How side chains shape a nanobody's predicted grip on a DUF4406 domain

The target was a DUF4406 domain-containing protein from Oscillospiraceae; DUF stands for "domain of unknown function". The binder was a nanobody, a single antibody domain that usually meets its target through three loops, CDR1, CDR2 and CDR3, held on a framework. Residues are numbered sequentially along each chain as shown.

Target sequence: MQEKRTLYLAGKITGDPYYFTKFYNAQKKLEEGGFIVVNPALLPAEGFTWEAYMRMSGAMLAECAEVCFLPDWKESKGAKYEFGEAMAQNKPFFFFADWERTQEETGKYECTAEKTDKIAFQCFACGKINVFPATHADGNTCKYCGGGLKAIGYAKKTEGSRNAEK
Starting nanobody: DVQLQESGGGSVQAGGSLTLSCTASGLSYRGANMGWYRQAPGKERELIATILVSIETFYKDSVQGRFIITRDNTGDNTKSTVTLQMNRLKPEDTAVYYCNTYNLSLRRQTWGQGTRVTVSS

Here is the predicted structure of the unmutated complex.
Amino acid sequence: MQEKRTLYLAGKITGDPYYFTKFYNAQKKLEEGGFIVVNPALLPAEGFTWEAYMRMSGAMLAECAEVCFLPDWKESKGAKYEFGEAMAQNKPFFFFADWERTQEETGKYECTAEKTDKIAFQCFACGKINVFPATHADGNTCKYCGGGLKAIGYAKKTEGSRNAEK
Amino acid sequence: DVQLQESGGGSVQAGGSLTLSCTASGLSYRGANMGWYRQAPGKERELIATILVSIETFYKDSVQGRFIITRDNTGDNTKSTVTLQMNRLKPEDTAVYYCNTYNLSLRRQTWGQGTRVTVSS
């Protein structure tokens, strides 16, 4: 079982009219991935000075074990400041885009020789099967033990497992 | 399980250079962010350089421009090697240097045993 860890979410808020939805969607994906997410976009949209928002966000970042940066973080003065803080406080960090690429779809797949847009891998160490999109198949490790992976064929969803494309 | 083996530490005069190496066995380097931390006596361990799965690199201000982190992207998926080239070393760079991996899928950090670097004035 993976250990759950607290995670501060950093990205562009000021100047993005859709920042709330952007942060919320990222938060939900990260929570499905086992993180406990602290989302600064949930703070009131107004009522404080810039300095006060930065102090509140700074306390949130300081309490989290890790920091995740949304793709637009370099466009944000606040997120760039928070990157400097993560480095200064020696906090592990990662980019949301990198993490998202390591995520597989649900484990509702079977192996097939018929070409699909998913690749099945077998772990050299534990033998378990992992499935990743063909466009992001390289660079992954076994989600069960962290071992190396060997491509063994294609994967397709089993009957009744496909999302209704919502 | 991942095993990390560091090498390349030692003693050097100020202004000199050292190259640290870290090999991670049992883990694909393509699924992990890798990096170097250091710990001087009486201080907490500090992150000094990292190289992400996206190949982007980041450095603490105190080493920016002097240290270069690289990762060997050749070889099979069962090993990863990362190096830290340390140039124009200063006495304040004296510390035990630790290799670190962060597996994004597992959310697991793995640490090396450390290699000592001593810089004499």

Every effect described here rests on how a structure prediction model scored the interface; the structures were computed too, and nothing was measured.

In the starting model, CDR2 lay over a greasy strand of the target. The binder's Thr50, Leu52 and Phe58 rested on the target's Phe93, and Leu52 and Phe58 also reached Phe95. Beside them, the binder's Glu56 formed a salt bridge with the target's Lys74, and framework residues Leu47 and Lys60 met Met87 and Asn90. CDR3 covered the neighboring ground: Tyr102 bonded to Glu66, Leu104 sat against Asp98, Trp99 and Thr102, and Arg107 reached toward Gly34 and Phe35. CDR1 touched a target loop around Gly139 and Thr141. Each variant below was built on the current lead, meaning the best design so far, and compared with it. At first, that was the starting design.

The first variant carried two CDR3 mutations, Y102F and Q109E. With both engineered in, the target was predicted to find the binder a far looser partner, so the starting design remained the current lead. Tyr102 had hydrogen-bonded to the target's Glu66 and lain against Phe94, while Gln109 had rested on Pro92. With the mutations, the model could not place either residue reliably. Phenylalanine lacks tyrosine's hydroxyl, and glutamate brings a negative charge into a neighborhood that already holds Glu66, which may have been unfavorable. The pair cannot show which mutation mattered.

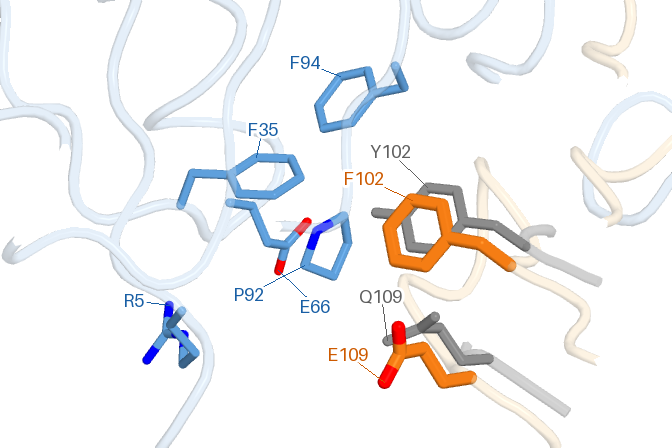
Y102F and Q109E, with the old side chains in gray, the new ones in orange and target residues including Glu66, Pro92 and Phe94 in blue. Throughout, dashed lines are the polar contacts of just the one model drawn; the description keeps to bonds found in a majority of the models.

The next variant carried V53I, in CDR2. Computed for V53I: binding about the same as the current lead, which was kept. Val53 had rested against the target's Asp98, and Ile53 did likewise. Both side chains are aliphatic and differ by a single carbon, so the swap probably changed little that the target could sense.

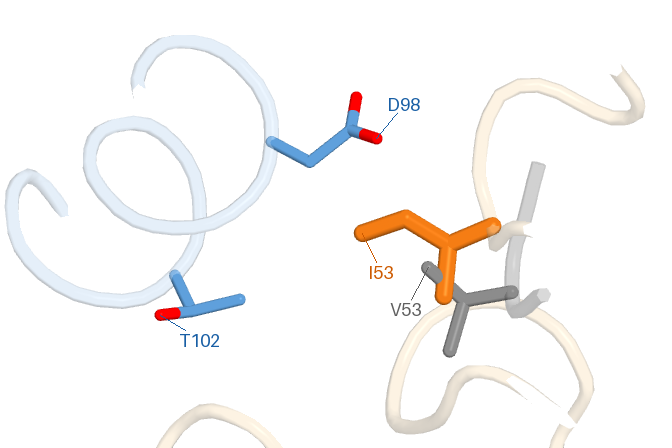
V53I beside the target's Asp98 and Thr102.

Then came L106H, in CDR3. The predicted binding outlook for L106H was neutral, and the lead did not change. Leu106 had lain against the target's Lys143 and Gly146, with its backbone bonded to Gln2. His106 only grazed Arg5, and the nearby Ser105 lost its hydrogen bond to Thr102. That so much contact could go at so little predicted cost suggests that Leu106 had been contributing little.

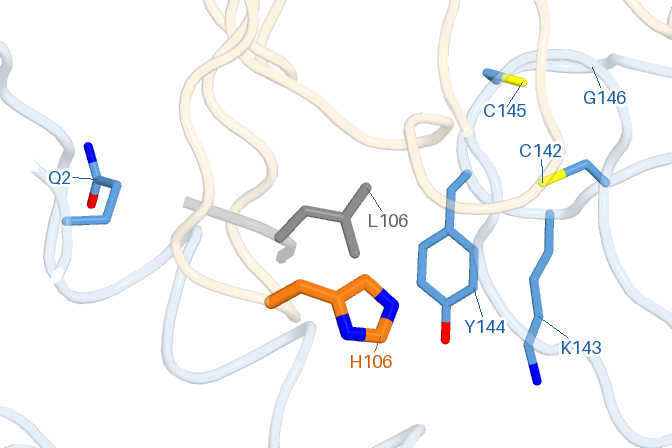
L106H near the target's Gln2, Lys143 and Gly146.

The following variant paired G26Q in CDR1 with L52M in CDR2. For G26Q with L52M, binding was predicted to improve on the current lead, and both mutations were carried forward. Gly26 had only brushed the target's Gly146 to Gly148, whereas Gln26 rested on Ala125. Met52 kept the contacts Leu52 had made with Phe93 and Phe95. Methionine is also nonpolar but more flexible, so it may have settled better against those rings. The contacts do not settle which mutation helped, and some CDR3 contacts, including Leu104 with Trp99, were lost.

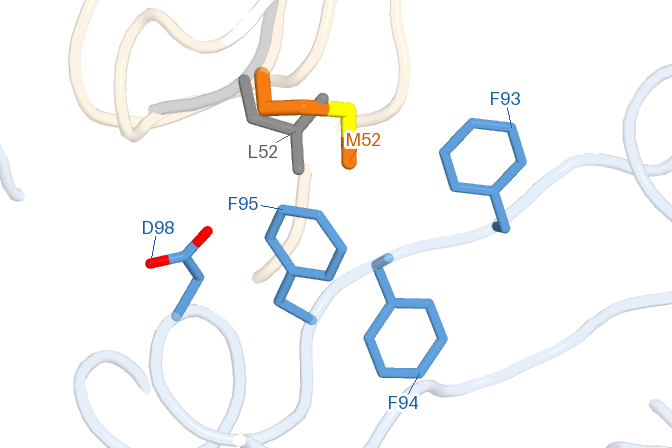
L52M against the target's Phe93 and Phe95.

R107N followed, in CDR3. Against the target, R107N was predicted to make a better binder than the current lead, and it was carried forward. Arg107 had bonded through its side chain to the backbone of the target's Gly33 and Gly34 and rested on Phe35, with its own backbone bonded to Arg5. Asn107 kept the Gly33, Phe35 and Arg5 contacts and added a hydrogen bond to Trp99. One plausible reason for the gain is the removal of a positive charge from beside the target's Arg5.

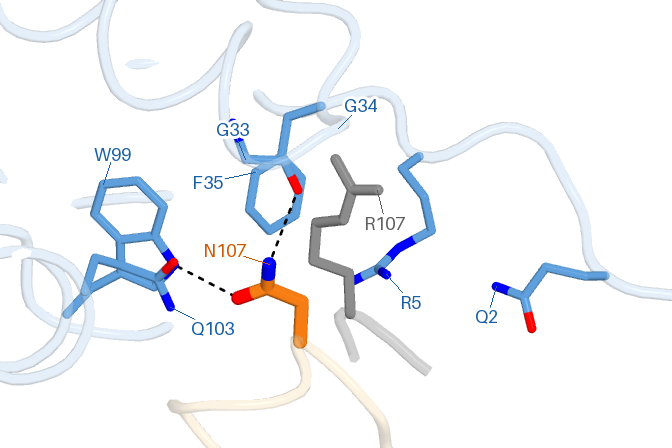
R107N near the target's Arg5, Gly33, Phe35 and Trp99.

The next variant, Q26G, returned that CDR1 position to glycine. The call for Q26G was flat predicted binding, and Gln26 stayed in the lead. By this stage Gln26 had only skimmed the target's Gly147 and Gly148, and Gly26 made no steady contact at all. With so little to lose, a neutral result is unsurprising. It also hints that L52M, rather than G26Q, accounted for the earlier gain, although the surrounding design had changed in between.

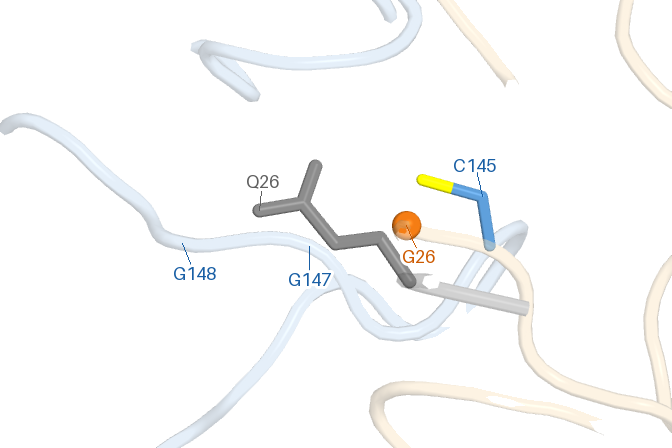
Q26G near the target's Cys145, Gly147 and Gly148.

L104G altered the middle of CDR3. With L104G engineered in, the target was predicted to find the binder a far looser partner, and the mutation was dropped. Leu104 had rested on the target's Phe94 and Asp98 while its backbone bonded to Gln103. Gly104 kept the backbone bond but had no side chain to offer. The whole pose shifted, and Met52 and Phe58 lost contacts with Phe93. The likely cause is the loss of leucine's nonpolar bulk.

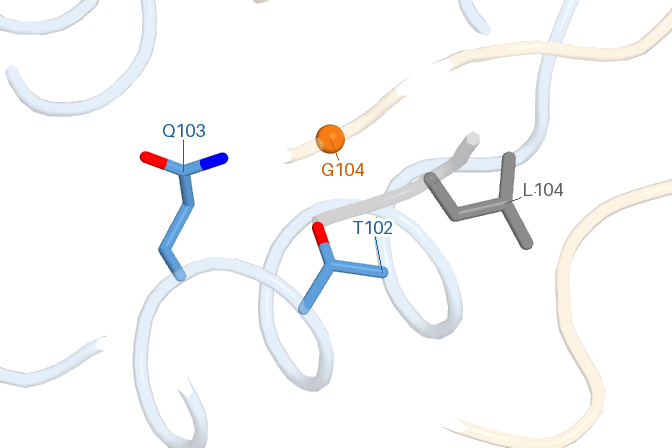
L104G near the target's Thr102 and Gln103, with the old binder laid onto the new pose.

Two mutations came together next: N33M in CDR1 and E56D in CDR2. Computed for N33M with E56D: far weaker binding than the current lead, which was retained. Asn33 had lightly touched the target's Phe93 and Phe94, and Glu56 had held its salt bridge with Lys74. Neither new residue could be placed with confidence. Aspartate keeps the negative charge on a shorter side chain, and methionine replaces a polar group with a nonpolar one, but the pair does not reveal which change did the harm.

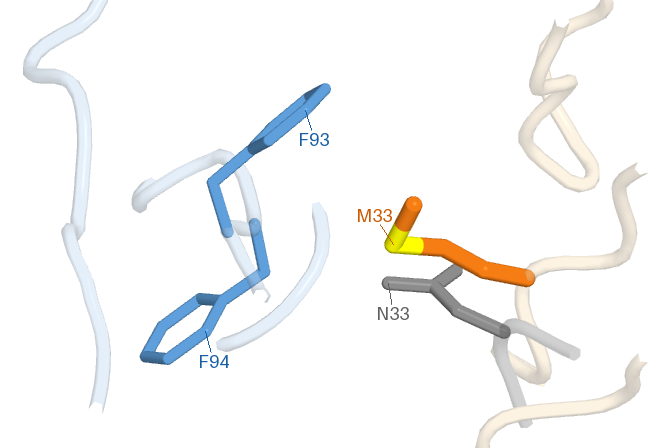
N33M near the target's Phe93 and Phe94.

N103S, in CDR3, came next. The predicted binding outlook for N103S was neutral, and Asn103 was kept. Asn103 had hydrogen-bonded to the target's Thr141; the shorter Ser103 made no steady contact. The hydrogen bond was evidently worth little in the prediction, perhaps because polar groups like these can bond to water instead.

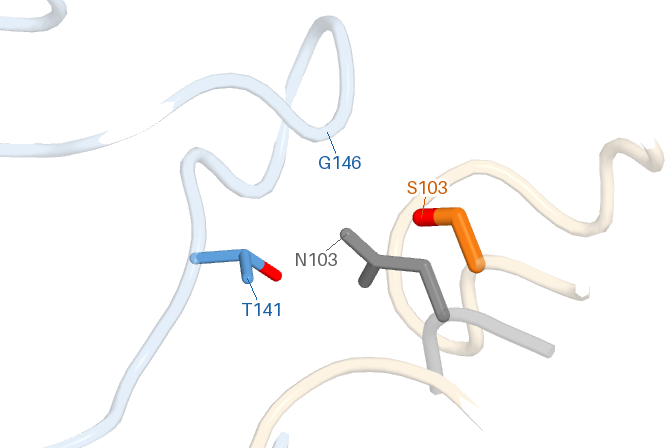
N103S near the target's Thr141 and Gly146.

F58Y changed the aromatic residue at the end of CDR2. For F58Y, binding was predicted to hold steady against the current lead, and Phe58 stayed. Phe58 had sat among the target's Trp73, Phe83, Phe93 and Phe95. Tyr58 kept all but the Trp73 contact. Tyrosine has the same ring plus a hydroxyl, so most of the nonpolar contact was probably preserved.

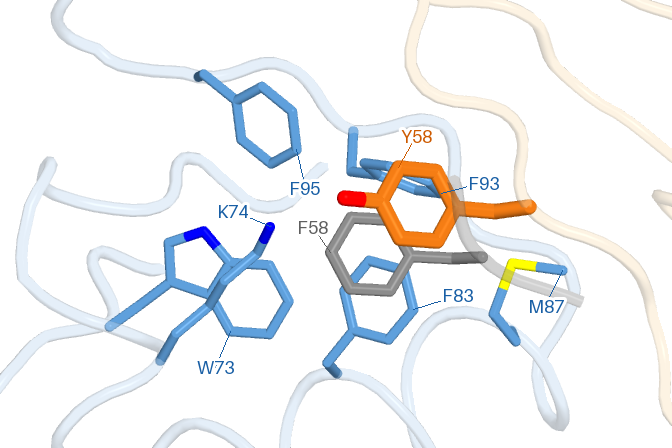
F58Y among the target's Trp73, Phe83, Phe93 and Phe95.

F58W put a different aromatic residue at the same position. Against the target, F58W was predicted to make a far worse binder, and it was not carried forward. Trp58 still met Phe83 and picked up Met87, but it lost Trp73, Phe93 and Phe95. Nearby, Leu47 lost its contact with Asn90, and Lys60 lost its hydrogen bonds to Asn90 and the backbone of Met87. Tryptophan is bulkier than phenylalanine or tyrosine, and was probably too large for this site.

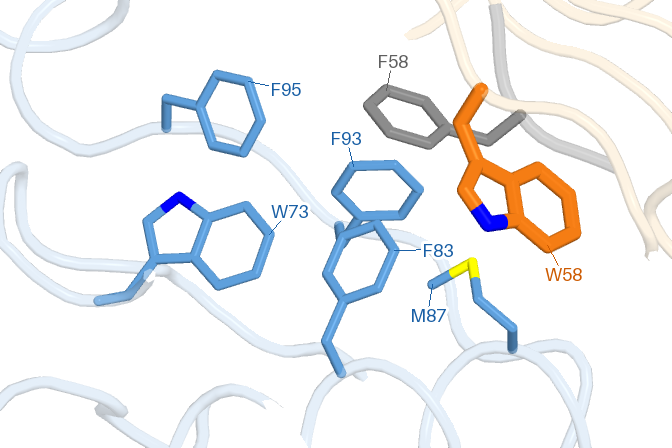
F58W near the target's Phe83, Met87, Phe93 and Phe95.

L104H returned to the center of CDR3. The call for L104H was sharply lower predicted binding, and Leu104 was kept. His104 still rested on the target's Phe94 and Asp98 and even added Trp99, but its backbone bond to Gln103 was gone. The pose shifted, and Asn107 lost its bonds to Arg5 and Gly33. Histidine is more polar than leucine, so the site may favor a nonpolar side chain, not merely one that fills space.

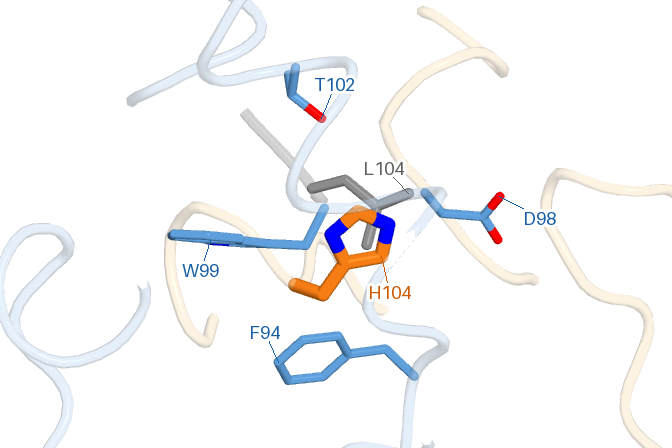
L104H near the target's Phe94, Asp98, Trp99 and Thr102.

N107G tested a CDR3 position already changed once. With N107G engineered in, the target was predicted to find the binder an essentially unchanged partner, and Asn107 stayed. Asn107 had bonded to Trp99 and the backbone of Gly33 and lain against Phe35; Gly107 merely grazed Arg5. Asn33 gained a hydrogen bond to the backbone of Phe93, which may have compensated in part. Since glycine did about as well, the earlier gain probably owed more to losing arginine than to asparagine's own contacts.

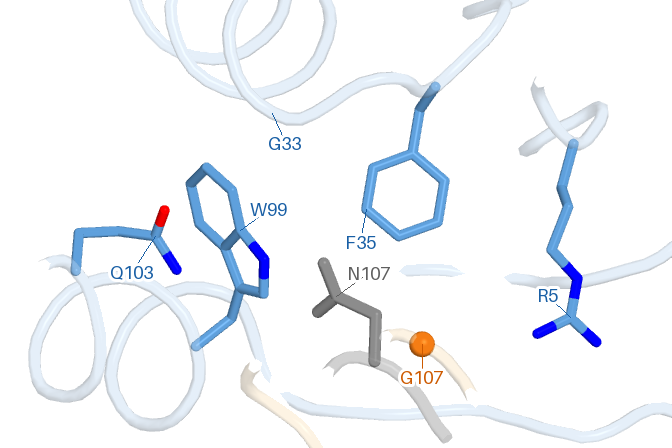
N107G near the target's Arg5, Gly33, Phe35 and Trp99.

The next variant joined Y102R and L104G, both in CDR3. Computed for Y102R with L104G: far weaker binding than the current lead, which stood. Tyr102 had bonded to the target's Arg5 and Glu66 and rested on Pro92 and Phe94, with Leu104 close by. Neither replacement settled into a reliable position. L104G had already been predicted to be very damaging alone, so this result says little about arginine at position 102.

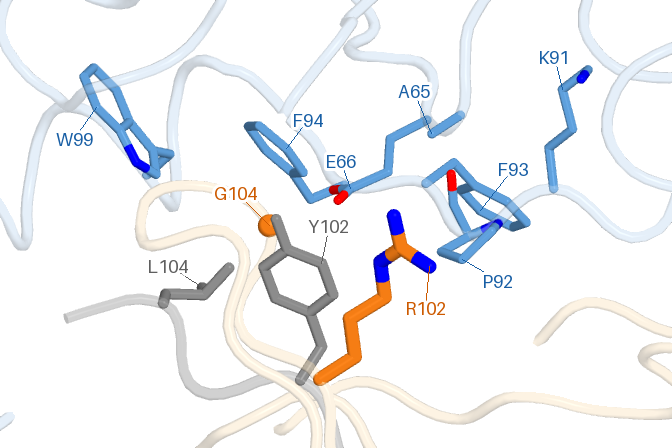
Y102R and L104G near the target's Glu66, Pro92, Phe94 and Trp99, with the variant laid onto the earlier design's pose.

R108Y sat near the end of CDR3. The predicted binding outlook for R108Y was neutral, and Arg108 was retained. Arg108 had made no steady contact with the target, and Tyr108 did no more than brush Arg5. A side chain that scarcely meets the target has little opportunity to change binding, whatever its chemistry.

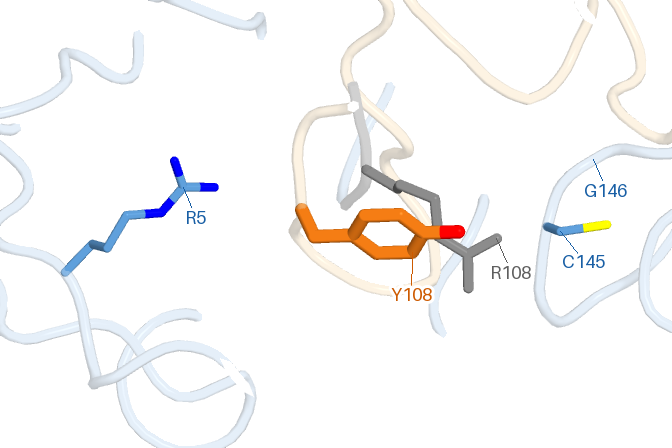
R108Y near the target's Arg5, Cys145 and Gly146.

G31Y placed a large side chain in CDR1. For G31Y, binding was predicted to improve on the current lead, and the mutation was carried forward. Gly31 had just touched the target's Asn140. Tyr31 lay against Thr102, Glu105, Thr106 and Phe132 and hydrogen-bonded to Glu105. The pose shifted, bringing Leu27 against Phe132 and Lys143 and Gln26's backbone into a bond with Thr141. Tyrosine offers both an aromatic ring and a polar hydroxyl, which probably suited this mixed surface.

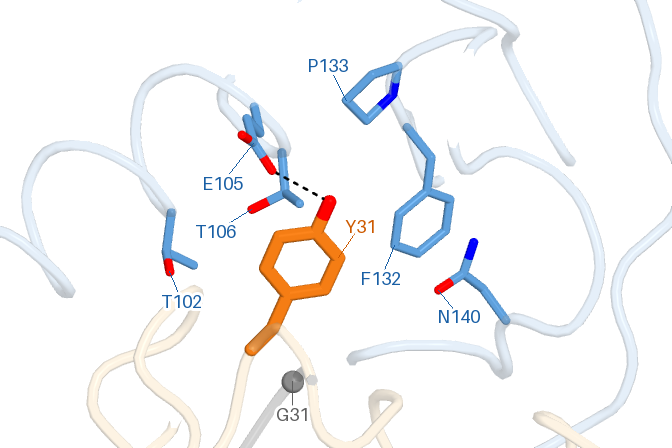
G31Y near the target's Thr102, Glu105, Thr106 and Phe132.

The next variant combined L27E in CDR1 with Y102T in CDR3. Against the target, L27E with Y102T was predicted to make an essentially unchanged binder, and neither was adopted. Leu27 lost its contacts with Phe132 and Lys143, and Tyr102 lost those with Glu66, Pro92 and Phe94. In exchange, Gln109 bonded to Glu66, Arg45's backbone to Asn90, and Leu104 reached Trp99. These gains may have offset the losses, but the two mutations' separate effects remain unknown.

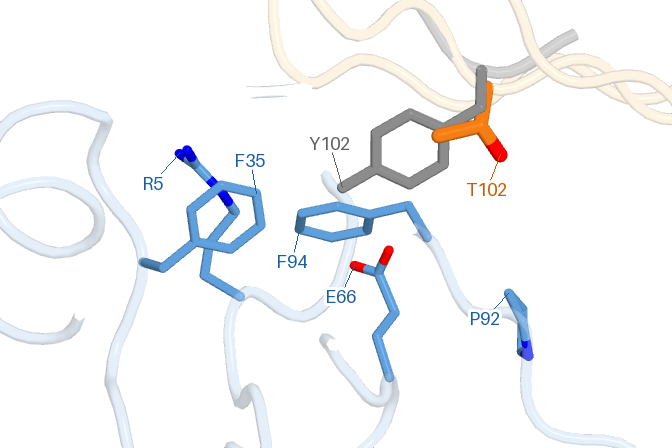
Y102T near the target's Arg5, Glu66, Pro92 and Phe94.

E56Y revisited the CDR2 salt bridge. The call for E56Y was flat predicted binding, and Glu56 stayed. Glu56 had paired with the target's Lys74, which Tyr56 only skimmed. Elsewhere, Ser54 gained a hydrogen bond to Asp98 and Leu104 a contact with Trp99. These may have made up for the lost charge pairing.

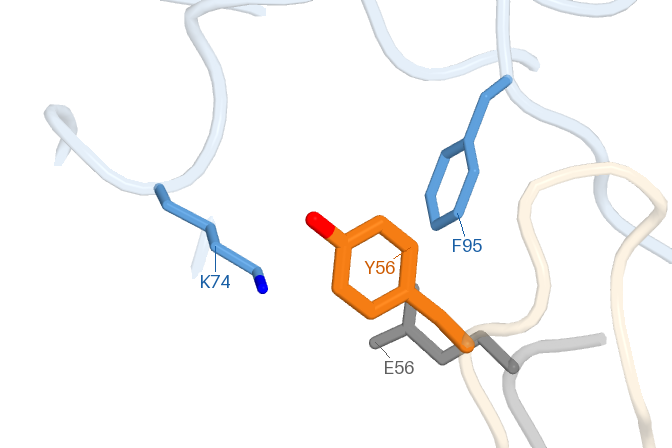
E56Y near the target's Lys74 and Phe95.

The overall best was therefore the lead carrying G26Q, L52M, R107N and G31Y, predicted to bind far better than the starting design.

Final nanobody: DVQLQESGGGSVQAGGSLTLSCTASQLSYRYANMGWYRQAPGKERELIATIMVSIETFYKDSVQGRFIITRDNTGDNTKSTVTLQMNRLKPEDTAVYYCNTYNLSLNRQTWGQGTRVTVSS

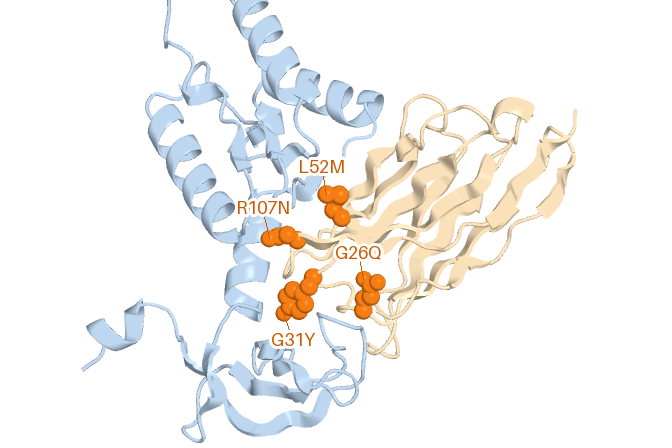
The whole final complex, with the target in pale blue, the binder in pale orange and the side chains that differ from the start as orange spheres.

What does this target want from a binder? The predictions favor a nonpolar core over its Phe93 to Phe95 strand. Position 104 has the clearest demand: leucine, since both glycine and histidine were predicted to be far worse. Position 58 favors a single aromatic ring, phenylalanine or tyrosine, and tryptophan is best avoided. Position 52 seems to suit methionine, though it arrived alongside G26Q, and position 53 accepts either valine or isoleucine.

Around that core, tyrosine at position 31 is favored for its reach to Glu105 and Phe132. At position 107, the predictions favor replacing arginine; asparagine and glycine scored alike, so asparagine's hydrogen bonds should not be overvalued.

Other positions call for caution. The Glu56 salt bridge looks dispensable, since tyrosine was tolerated there, yet aspartate alongside N33M was not. Tyr102 makes many contacts, but threonine was tolerated there alongside L27E, and its two damaging replacements each came with another mutation. Positions 26, 103, 106 and 108 appear forgiving of the changes tried. The broader lesson is that counting contacts is not enough: several could vanish at little predicted cost, while a poor fit at position 58 or 104 disturbed contacts well beyond the mutated residue.